# Reading an antibody interface with a helix-turn-helix protein

The target is a helix-turn-helix type 11 domain-containing protein from Psychromonas, possibly just one domain of it.

Target sequence: MPISRTKTSFYRRLLLAHFIDNGINTVPKIMDEIDIPRRTAQDSIASLKDLDIVCSFKGALKDGEYIIESWGGISKGWVADNIDSMKSQLGY

The binder is an antibody Fv, with each chain numbered sequentially rather than by an antibody scheme.

Starting design: VH: EVQLVESGGGLVQPGGSLRLSCAASGFTLSKKKMTWVRQAPGKGLEWVSVINKGGKTHYADSVKGRFTISRHNSKNTLFLQMNSLRAEDTAVYYCARAGDYRAMDVWGQGTTVTVSS VL: DIQMTQSPSSLSASVGDRVTITCRASQSIDDFLNWYQQKPGKAPKLLIFAADSLQTGAPSRFSGSGSGTDFTLTISSLQPEDFATYYCQQGDSPPLVTFGQGTKLEIK

Structure prediction before any mutation:
Amino acid sequence: MPISRTKTSFYRRLLLAHFIDNGINTVPKIMDEIDIPRRTAQDSIASLKDLDIVCSFKGALKDGEYIIESWGGISKGWVADNIDSMKSQLGY
Amino acid sequence: EVQLVESGGGLVQPGGSLRLSCAASGFTLSKKKMTWVRQAPGKGLEWVSVINKGGKTHYADSVKGRFTISRHNSKNTLFLQMNSLRAEDTAVYYCARAGDYRAMDVWGQGTTVTVSS
Amino acid sequence: DIQMTQSPSSLSASVGDRVTITCRASQSIDDFLNWYQQKPGKAPKLLIFAADSLQTGAPSRFSGSGSGTDFTLTISSLQPEDFATYYCQQGDSPPLVTFGQGTKLEIK
């Protein structure tokens, strides 16, 4: 799987934003879906702002969920159309 | 209703091979993370292997290169192919379904593997 | 790998006693700690997940607490059917799932 670290980081962030927008919206759910380390999930969510994707945490700490407030300049339609390809390239 | 049933256990000599099956009912096996966990006589639980929703597999170091987890989606069945068996592989083997927090919420009743000369 | 250490390895207690079993992780696992009950000759059964969440169908006398590295399972009033071995399990570090060595609870 000869995908660059930059592309891997970019695709993972898009994948997580897509998950959050479609109900896979807590760290445990994300880790169940694609089996990544807890810190990787947390760091990827925290870095969504670097893509101008606005993500907030709603609710009580233990029972809260992430939501995507804005996709910024990222086409969520394109992400949705390419989600299976991104999963495959990431090895998920 | 939701059920896992293991089969394929038995007596085998060291160096031999055995294939375990785990039939799932009441849910779609390919939409869940599935695991194998073993328990040697009188000992604790030991994780063996996992197959994730996307089909990616992982193994405990003690079985890497010898065991292969797989699934047959149309038969809703999980498998564990065990090669180059050793005495220390003697255990009851459970299949289990995992969810959030990697908590295993459904277990089979286990199948016994005995590796002995 | 994350090592999970349970304490004690075994204990005896009377019906009605409050029982506490502890589990320590070798590194922080946040709240990714699950507890199982296993009766002799039976498969394990999920009791507590996410450190403190009671599994559907588990008796309310069971509770879990802790975060990070130190976790506790408590039985508020021990019943005869609680004779079993209890295991903690971390779910934080994929691909590895690690169990504690178990705590055997015997009822006097």
């Amino acid at each position: 799987m000869p995908i660059s670290r930059t592309k891997t980081s970019f695709y993972r962030r898009l994948l997580l934003a897509h998950f959050i927008d479609n109900g896979i919206n807590t760290v445990p759910k994300i880790m169940d879906e694609i089996d990544i380390p807890r810190r990787t999930a947390q760091d990827s969510i925290a870095s969504l702002k670097d893509l101008d994707i606005v993500c907030s945490f709603k609710g009580a700490l233990k029972d809260g969920e992430y939501i995507i407030e804005s996709w910024g300049g990222i086409s969520k339609g394109w992400v949705a159309d390419n989600i299976d390809s991104m999963k495959s390239q990431l090895g998920y | 209703e939701v059920q896992l049933v293991e089969s394929g256990g038995g007596l085998v000599q060291p160096g031999g091979s055995l294939r375990l099956s785990c039939a799932a009912s009441g849910f779609t096996l390919s939409k869940k993370k599935m695991t194998w966990v073993r328990q040697a006589p009188g000992k604790g639980l030991e994780w063996v292997s996992v197959i994730n929703k996307g089909g990616k597999t992982h193994y405990a170091d003690s079985v890497k290169g010898r065991f292969t987890i797989s699934r047959h989606n149309s038969k809703n069945t999980l498998f564990l192919q065990m090669n180059s068996l050793r005495a220390e592989d003697t255990a009851v083997y459970y299949c289990a379904r995992a969810g959030d927090y990697r908590a295993m919420d459904v277990w089979g009743q286990g199948t016994t593997v005995t590796v002995s000369s | 790998d994350i090592q999970m250490t349970q304490s004690p390895s075994s204990l005896s207690a009377s019906v009605g006693d409050r029982v506490t079993i502890t589990c320590r992780a070798s590194q922080s696992i946040d709240d990714f700690l699950n507890w199982y009950q296993q009766k002799p000759g039976k498969a394990p059964k999920l009791l507590i997940f996410a450190a403190d969440s009671l599994q559907t169908g588990a008796p309310s006398r069971f509770s879990g607490s802790g975060s990070g590295t130190d976790f506790t399972l408590t039985i508020s009033s021990l019943q005869p059917e609680d004779f079993a071995t209890y295991y903690c399990q971390q779910g934080d570090s994929p691909p590895l799932v690690t169990f504690g060595q178990g705590t055997k609870l015997e009822i006097k």

The target's site includes a helical stretch bearing Pro28, Lys29, Met31, Asp32 and Glu33, followed by a loop with Asp35, Ile36 and Pro37. Arg38, Gln42, Lys62 and the C-terminal Gly91 and Tyr92 also contribute. Every structure and binding outcome here comes from computation, with nothing measured.

## 1. Light-chain F32I

F32I is likely a setback. In CDR-L1, light-chain Phe32 lies against target Pro28, Met31 and Arg38. With isoleucine, the complex cannot be modelled reliably. A branched side chain may be a poor substitute for a broad ring, so the starting design stays.

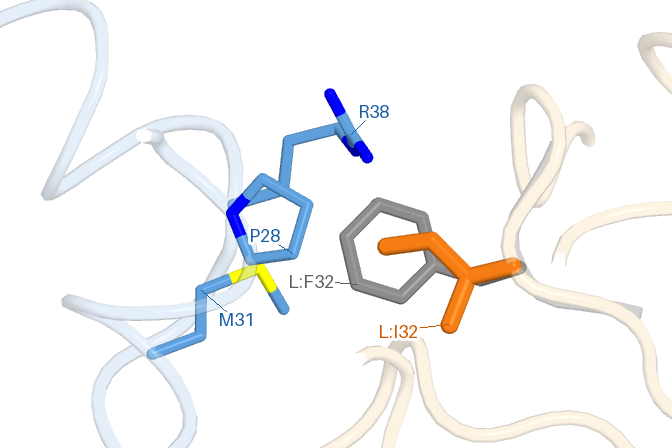
Light-chain F32I beside target Pro28, Met31 and Arg38, with the old side chain gray, the new one orange and the target blue. Throughout, dashed lines are the polar contacts of just the one model drawn; only those that persist from model to model count as bonds in the text.

## 2. Light-chain D92N+P94N

The predicted outcome of D92N+P94N is a large loss of binding. In CDR-L3, light-chain Asp92 forms a salt bridge with target Arg38, while light-chain Pro94 has no consistent partner. The variant has no dependable placement. Removing a charge or loosening the loop could be responsible, and both swaps are dropped.

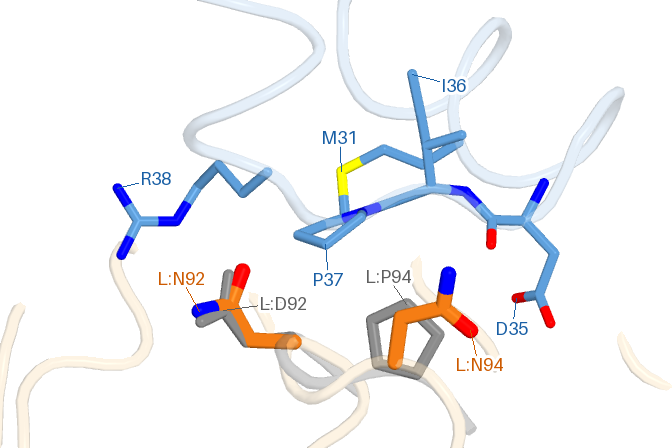
Light-chain D92N+P94N laid onto the earlier pose, near target Met31, Asp35, Ile36, Pro37 and Arg38.

## 3. Heavy-chain G54S+D100L

Swapping in G54S+D100L is expected to give a stronger binder. In CDR-H3, heavy-chain Asp100 touches target Pro28 and Lys29 but sits near the like charge of Asp32. Leucine rests against target Lys29 and Asp32, plausibly relieving that repulsion. The new CDR-H2 serine grazes target Tyr92.

Elsewhere, heavy-chain His58 gains a hydrogen bond to target Asp35, while heavy-chain Lys33 loses its salt bridge there. Neither swap is tested alone, and the pair becomes the best design so far.

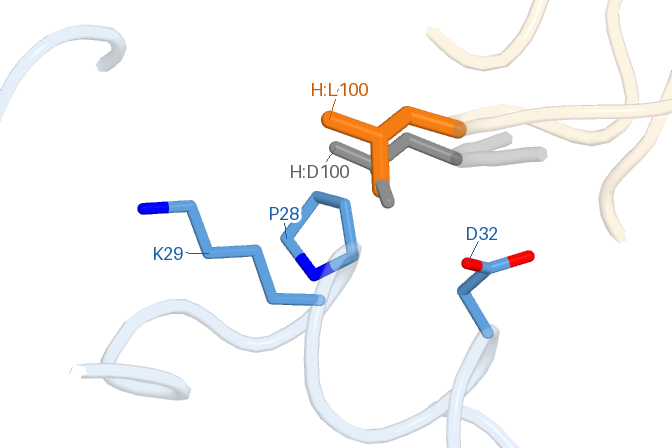
Heavy-chain D100L with target Pro28, Lys29 and Asp32.

## 4. Heavy-chain L100R

L100R is a large predicted loss for binding. Arginine reaches target Pro28 as well as Lys29 and Asp32, but forms no salt bridge, and heavy-chain His58 loses its hydrogen bond. With opposite target charges side by side, either charge on the binder may meet repulsion. Leucine stays.

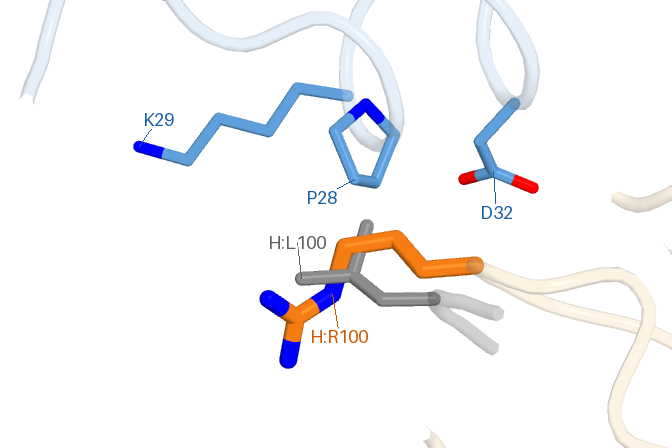
Heavy-chain L100R with target Pro28, Lys29 and Asp32.

## 5. Heavy-chain H58Y and light-chain D52S

H58Y+D52S is likely an improvement. The CDR-H2 tyrosine gives up histidine's hydrogen bond to target Asp35, and the CDR-L2 serine trades a salt bridge with target Lys62 for a hydrogen bond.

The benefit may be indirect: heavy-chain Lys33 now bonds to the backbone of target Asp32, and light-chain Asp92 and Pro94 settle against target Arg38 and Asp35, respectively. Both swaps carry forward, with the credit unassigned.

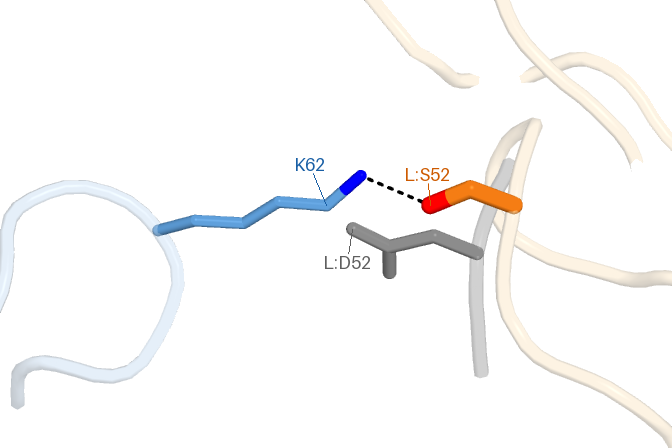
Light-chain D52S with target Lys62.

## 6. Heavy-chain K32Y

The computed outcome of K32Y is no real change in binding. Neither residue makes a lasting target contact from this CDR-H1 position, which probably explains the indifference. Lysine stays.

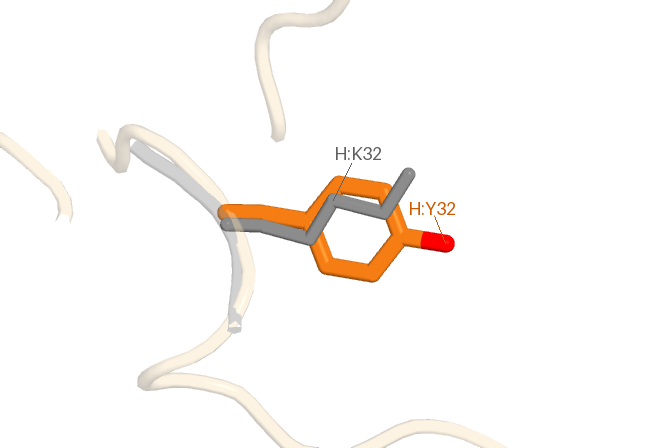
Heavy-chain K32Y, with no target residue close enough to draw.

## 7. Heavy-chain G99D

Swapping in G99D should leave an about equally good binder, by prediction. The CDR-H3 glycine only brushes target Asp32, and aspartate puts a like charge nearby. The contacts do not explain why this is tolerated. Glycine stays.

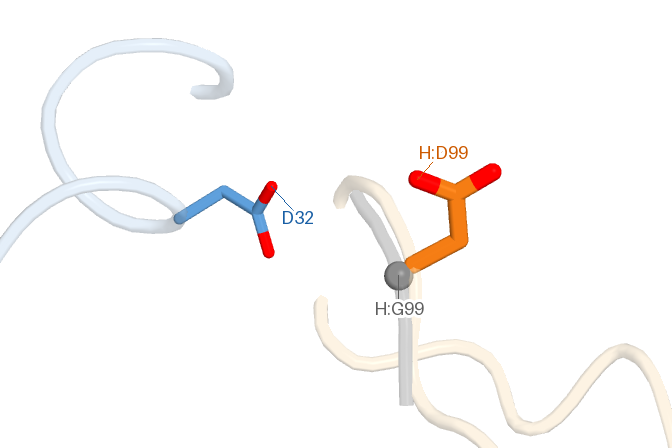
Heavy-chain G99D with target Asp32.

## 8. Heavy-chain G99T and light-chain D30W

G99T+D30W is a large modelled loss for binding. Threonine, like glycine, only skims target Asp32. In CDR-L1, tryptophan keeps the contact with target Arg38 and adds Gln42, but removes a negative charge beside the arginine.

Heavy-chain Lys33 also loses its backbone bond, and light-chain Pro94 leaves target Asp35. Bulk from either swap may disturb the fit, and neither is kept.

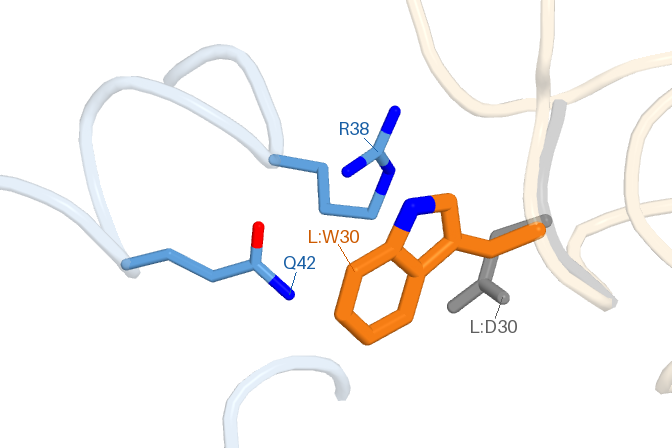
Light-chain D30W with target Arg38 and Gln42.

## 9. Light-chain S28D

S28D is likely a wash. The CDR-L1 serine has only a glancing contact with target Arg38, while aspartate makes a backbone hydrogen bond to it. Such a bond need not use the added charge, so serine may serve equally well, and it stays.

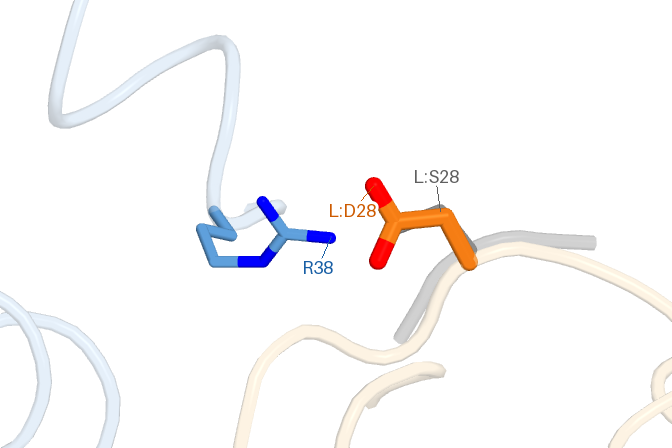
Light-chain S28D with target Arg38.

## 10. Light-chain P94L

The expected outcome of P94L is essentially unchanged binding. Proline now touches target Asp35 and Pro37, and leucine adds Ile36. However, light-chain Asp92 fits less closely against target Arg38, perhaps cancelling the benefit. Proline stays.

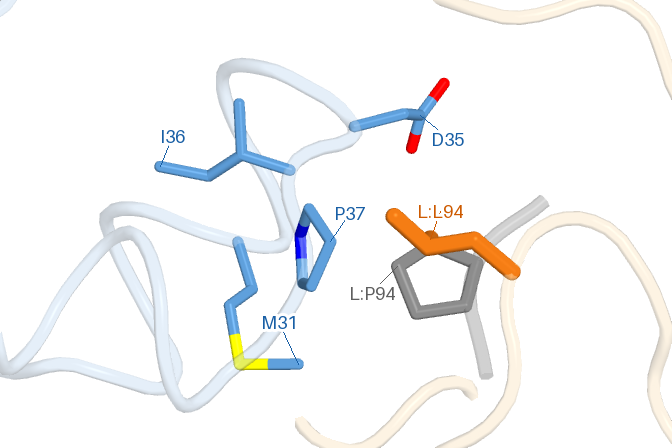
Light-chain P94L with target Met31, Asp35, Ile36 and Pro37.

## 11. Heavy-chain R102S

Swapping in R102S is predicted to strengthen binding. The CDR-H3 arginine forms a salt bridge with target Asp35, whereas serine has no regular partner.

Around it, heavy-chain Lys33, Lys56 and Leu100 gain close contact with target Asp32, Tyr92 and Pro28, respectively, although both lysines lose hydrogen bonds to the target backbone. Removing a long side chain may let the surfaces nest better, outweighing the salt bridge. This becomes the best design so far.

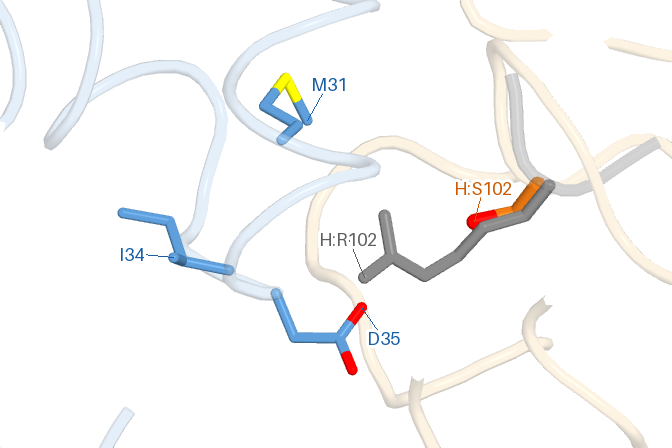
Heavy-chain R102S with target Met31, Ile34 and Asp35.

## 12. Light-chain F32R+G91A

F32R+G91A is a large predicted loss for binding, and the resulting placement is uncertain. Arginine would bring positive charge to where the ring meets target Pro28, Met31 and Arg38. Alanine adds a methyl group where the CDR-L3 glycine just reaches target Met31. Either could disrupt the fit, and both are dropped.

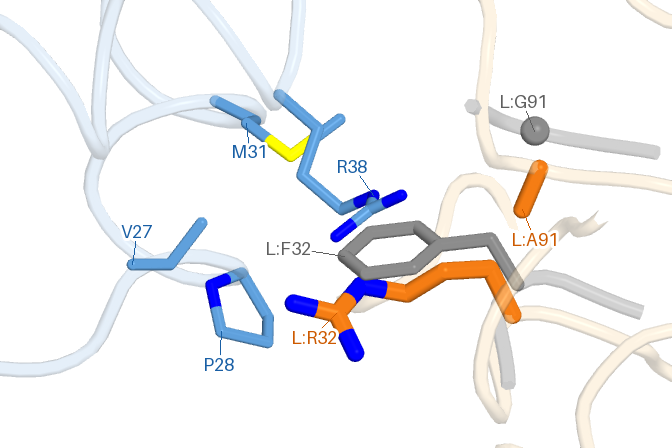
Light-chain F32R+G91A with target Val27, Pro28, Met31 and Arg38.

## 13. Heavy-chain K32Y

K32Y, now alongside heavy-chain Ser102, is again likely a wash. Neither side chain engages the target. Neighboring heavy-chain Lys33 loses its close fit against target Asp32 at little apparent cost, and the swap is not kept.

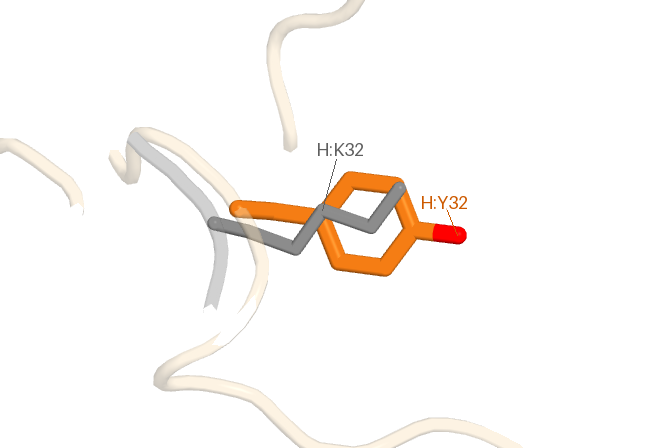
Heavy-chain K32Y, with no target residue near enough to show.

## 14. Heavy-chain K33D+Y101V

The modelled outcome of K33D+Y101V is a steep loss of binding. In CDR-H1, heavy-chain Lys33 lies against target Asp32 and again pairs with Asp35, so aspartate turns attraction into likely repulsion. In CDR-H3, valine keeps tyrosine's contact with target Pro28.

Heavy-chain Lys53 also loses its salt bridge to target Glu33, and new hydrogen bonds elsewhere do not compensate. Charge reversal is the natural suspect, though it is not isolated. Both swaps are dropped.

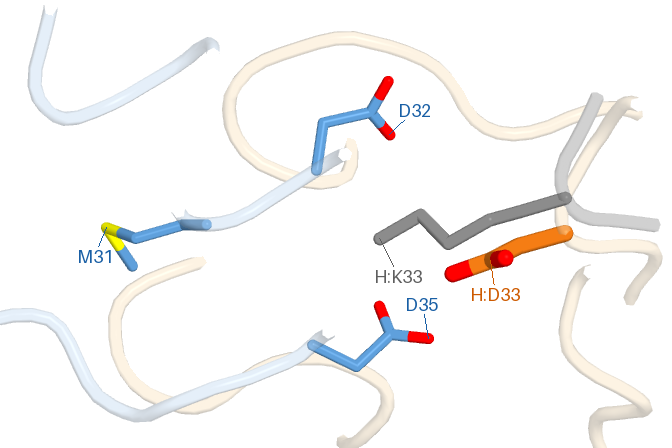
Heavy-chain K33D with target Met31, Asp32 and Asp35.

## 15. Heavy-chain L100Y and light-chain P94E

Swapping in L100Y+P94E is expected to give a much weaker binder. Tyrosine keeps leucine's contacts with target Lys29 and Asp32 but misses Pro28. Proline by now touches target Met31, Asp35 and Ile36, whereas glutamate retains only Asp35, a like charge.

Light-chain Ser28 and Asp92 also lose backbone hydrogen bonds with target Arg38. Poorer nonpolar contact and repulsion may both contribute, and neither swap is kept.

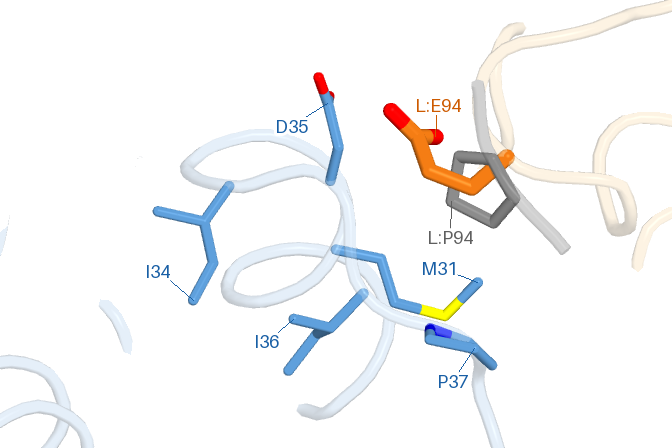
Light-chain P94E with target Met31, Ile34, Asp35, Ile36 and Pro37.

## 16. Heavy-chain S54R and light-chain P94A

S54R+P94A is a computed loss for binding. Where serine grazes target Tyr92, arginine leans on it and bonds to its backbone, but also approaches the positive target Lys87. Alanine keeps target Asp35 while giving up Met31 and Ile36. Repulsion, reduced nonpolar contact or both could explain the result. Neither swap carries forward.

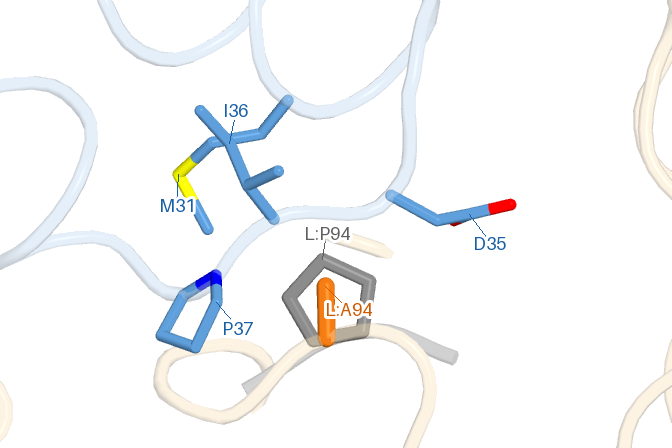
Light-chain P94A with target Met31, Asp35, Ile36 and Pro37.

## 17. Light-chain D30S+F32L

D30S+F32L is likely a major setback. Serine still touches target Arg38 but lacks the salt bridge aspartate now makes. Leucine keeps target Met31 and Arg38 but misses Pro28, again suggesting that the ring's breadth matters. Light-chain Ser52 also loses its bond to target Lys62. The causes cannot be separated, and both swaps are dropped.

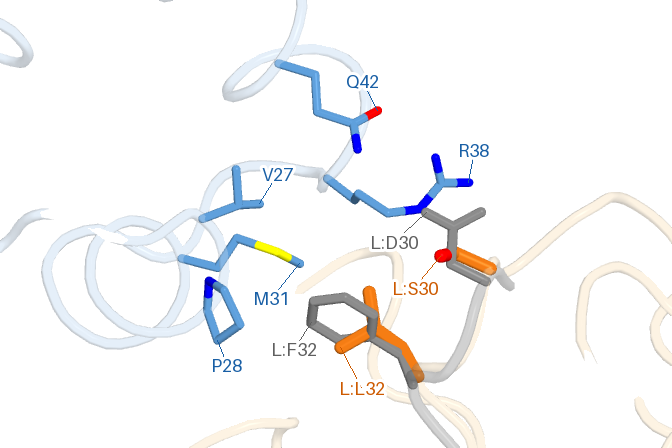
Light-chain D30S+F32L with target Val27, Pro28, Met31, Arg38 and Gln42.

## 18. Light-chain I29G+S93P

The predicted outcome of I29G+S93P is a large loss of binding, with no trustworthy model of the complex. Light-chain Ile29 and Ser93 only brush target Arg38 and Pro37, respectively, so direct contacts explain little. Glycine may loosen CDR-L1, or proline may distort CDR-L3. Neither is kept.

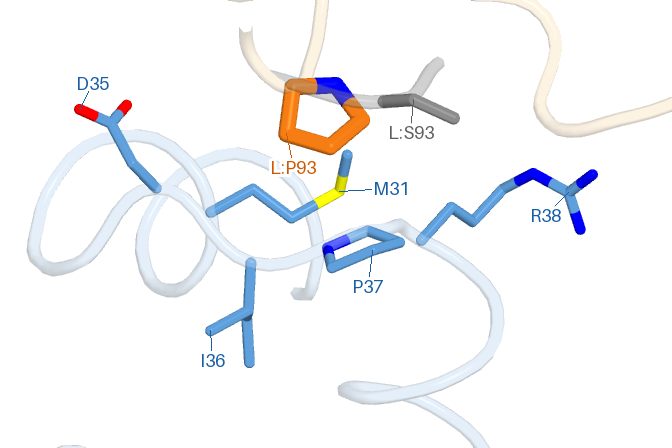
Light-chain S93P laid onto the earlier pose, near target Met31, Asp35, Ile36, Pro37 and Arg38.

## What this target wants

The best design overall is design 11, carrying heavy-chain G54S+H58Y+D100L+R102S and light-chain D52S. It is predicted to bind far better than the start, with a confidently modelled interface.

Final design: VH: EVQLVESGGGLVQPGGSLRLSCAASGFTLSKKKMTWVRQAPGKGLEWVSVINKSGKTYYADSVKGRFTISRHNSKNTLFLQMNSLRAEDTAVYYCARAGLYSAMDVWGQGTTVTVSS VL: DIQMTQSPSSLSASVGDRVTITCRASQSIDDFLNWYQQKPGKAPKLLIFAASSLQTGAPSRFSGSGSGTDFTLTISSLQPEDFATYYCQQGDSPPLVTFGQGTKLEIK

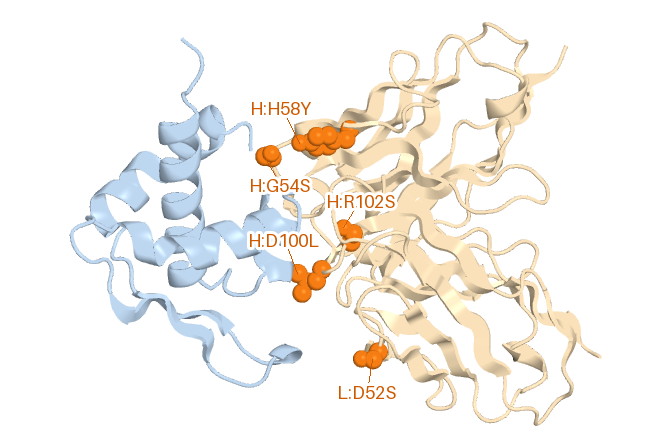
The final complex, with the target pale blue, the binder pale orange and side chains that differ from the start as orange spheres.

The predictions favor matched charges around a nonpolar patch. Heavy-chain Lys33 and Lys53 meet the target's acidic Asp32, Glu33 and Asp35, helped by a hydrogen bond from heavy-chain Asn52. Light-chain Asp30 and Asp92 pair with target Arg38, while light-chain Asp31 and Ser52 hold target Lys62.

Target Pro28 and Met31 appear to want the ring of light-chain Phe32, with heavy-chain Leu100 and Tyr101 also covering Pro28. Proline or leucine suits light-chain position 94, and serine is preferred to arginine at heavy-chain 102, even at the price of a salt bridge.

The predictions argue against replacing light-chain Phe32 or putting a charge at heavy-chain 100. More tentatively, since the evidence comes from paired swaps, they discourage facing target Asp35 with acids, removing the acids around target Arg38, and altering the backbone flexibility of CDR-L1 or CDR-L3.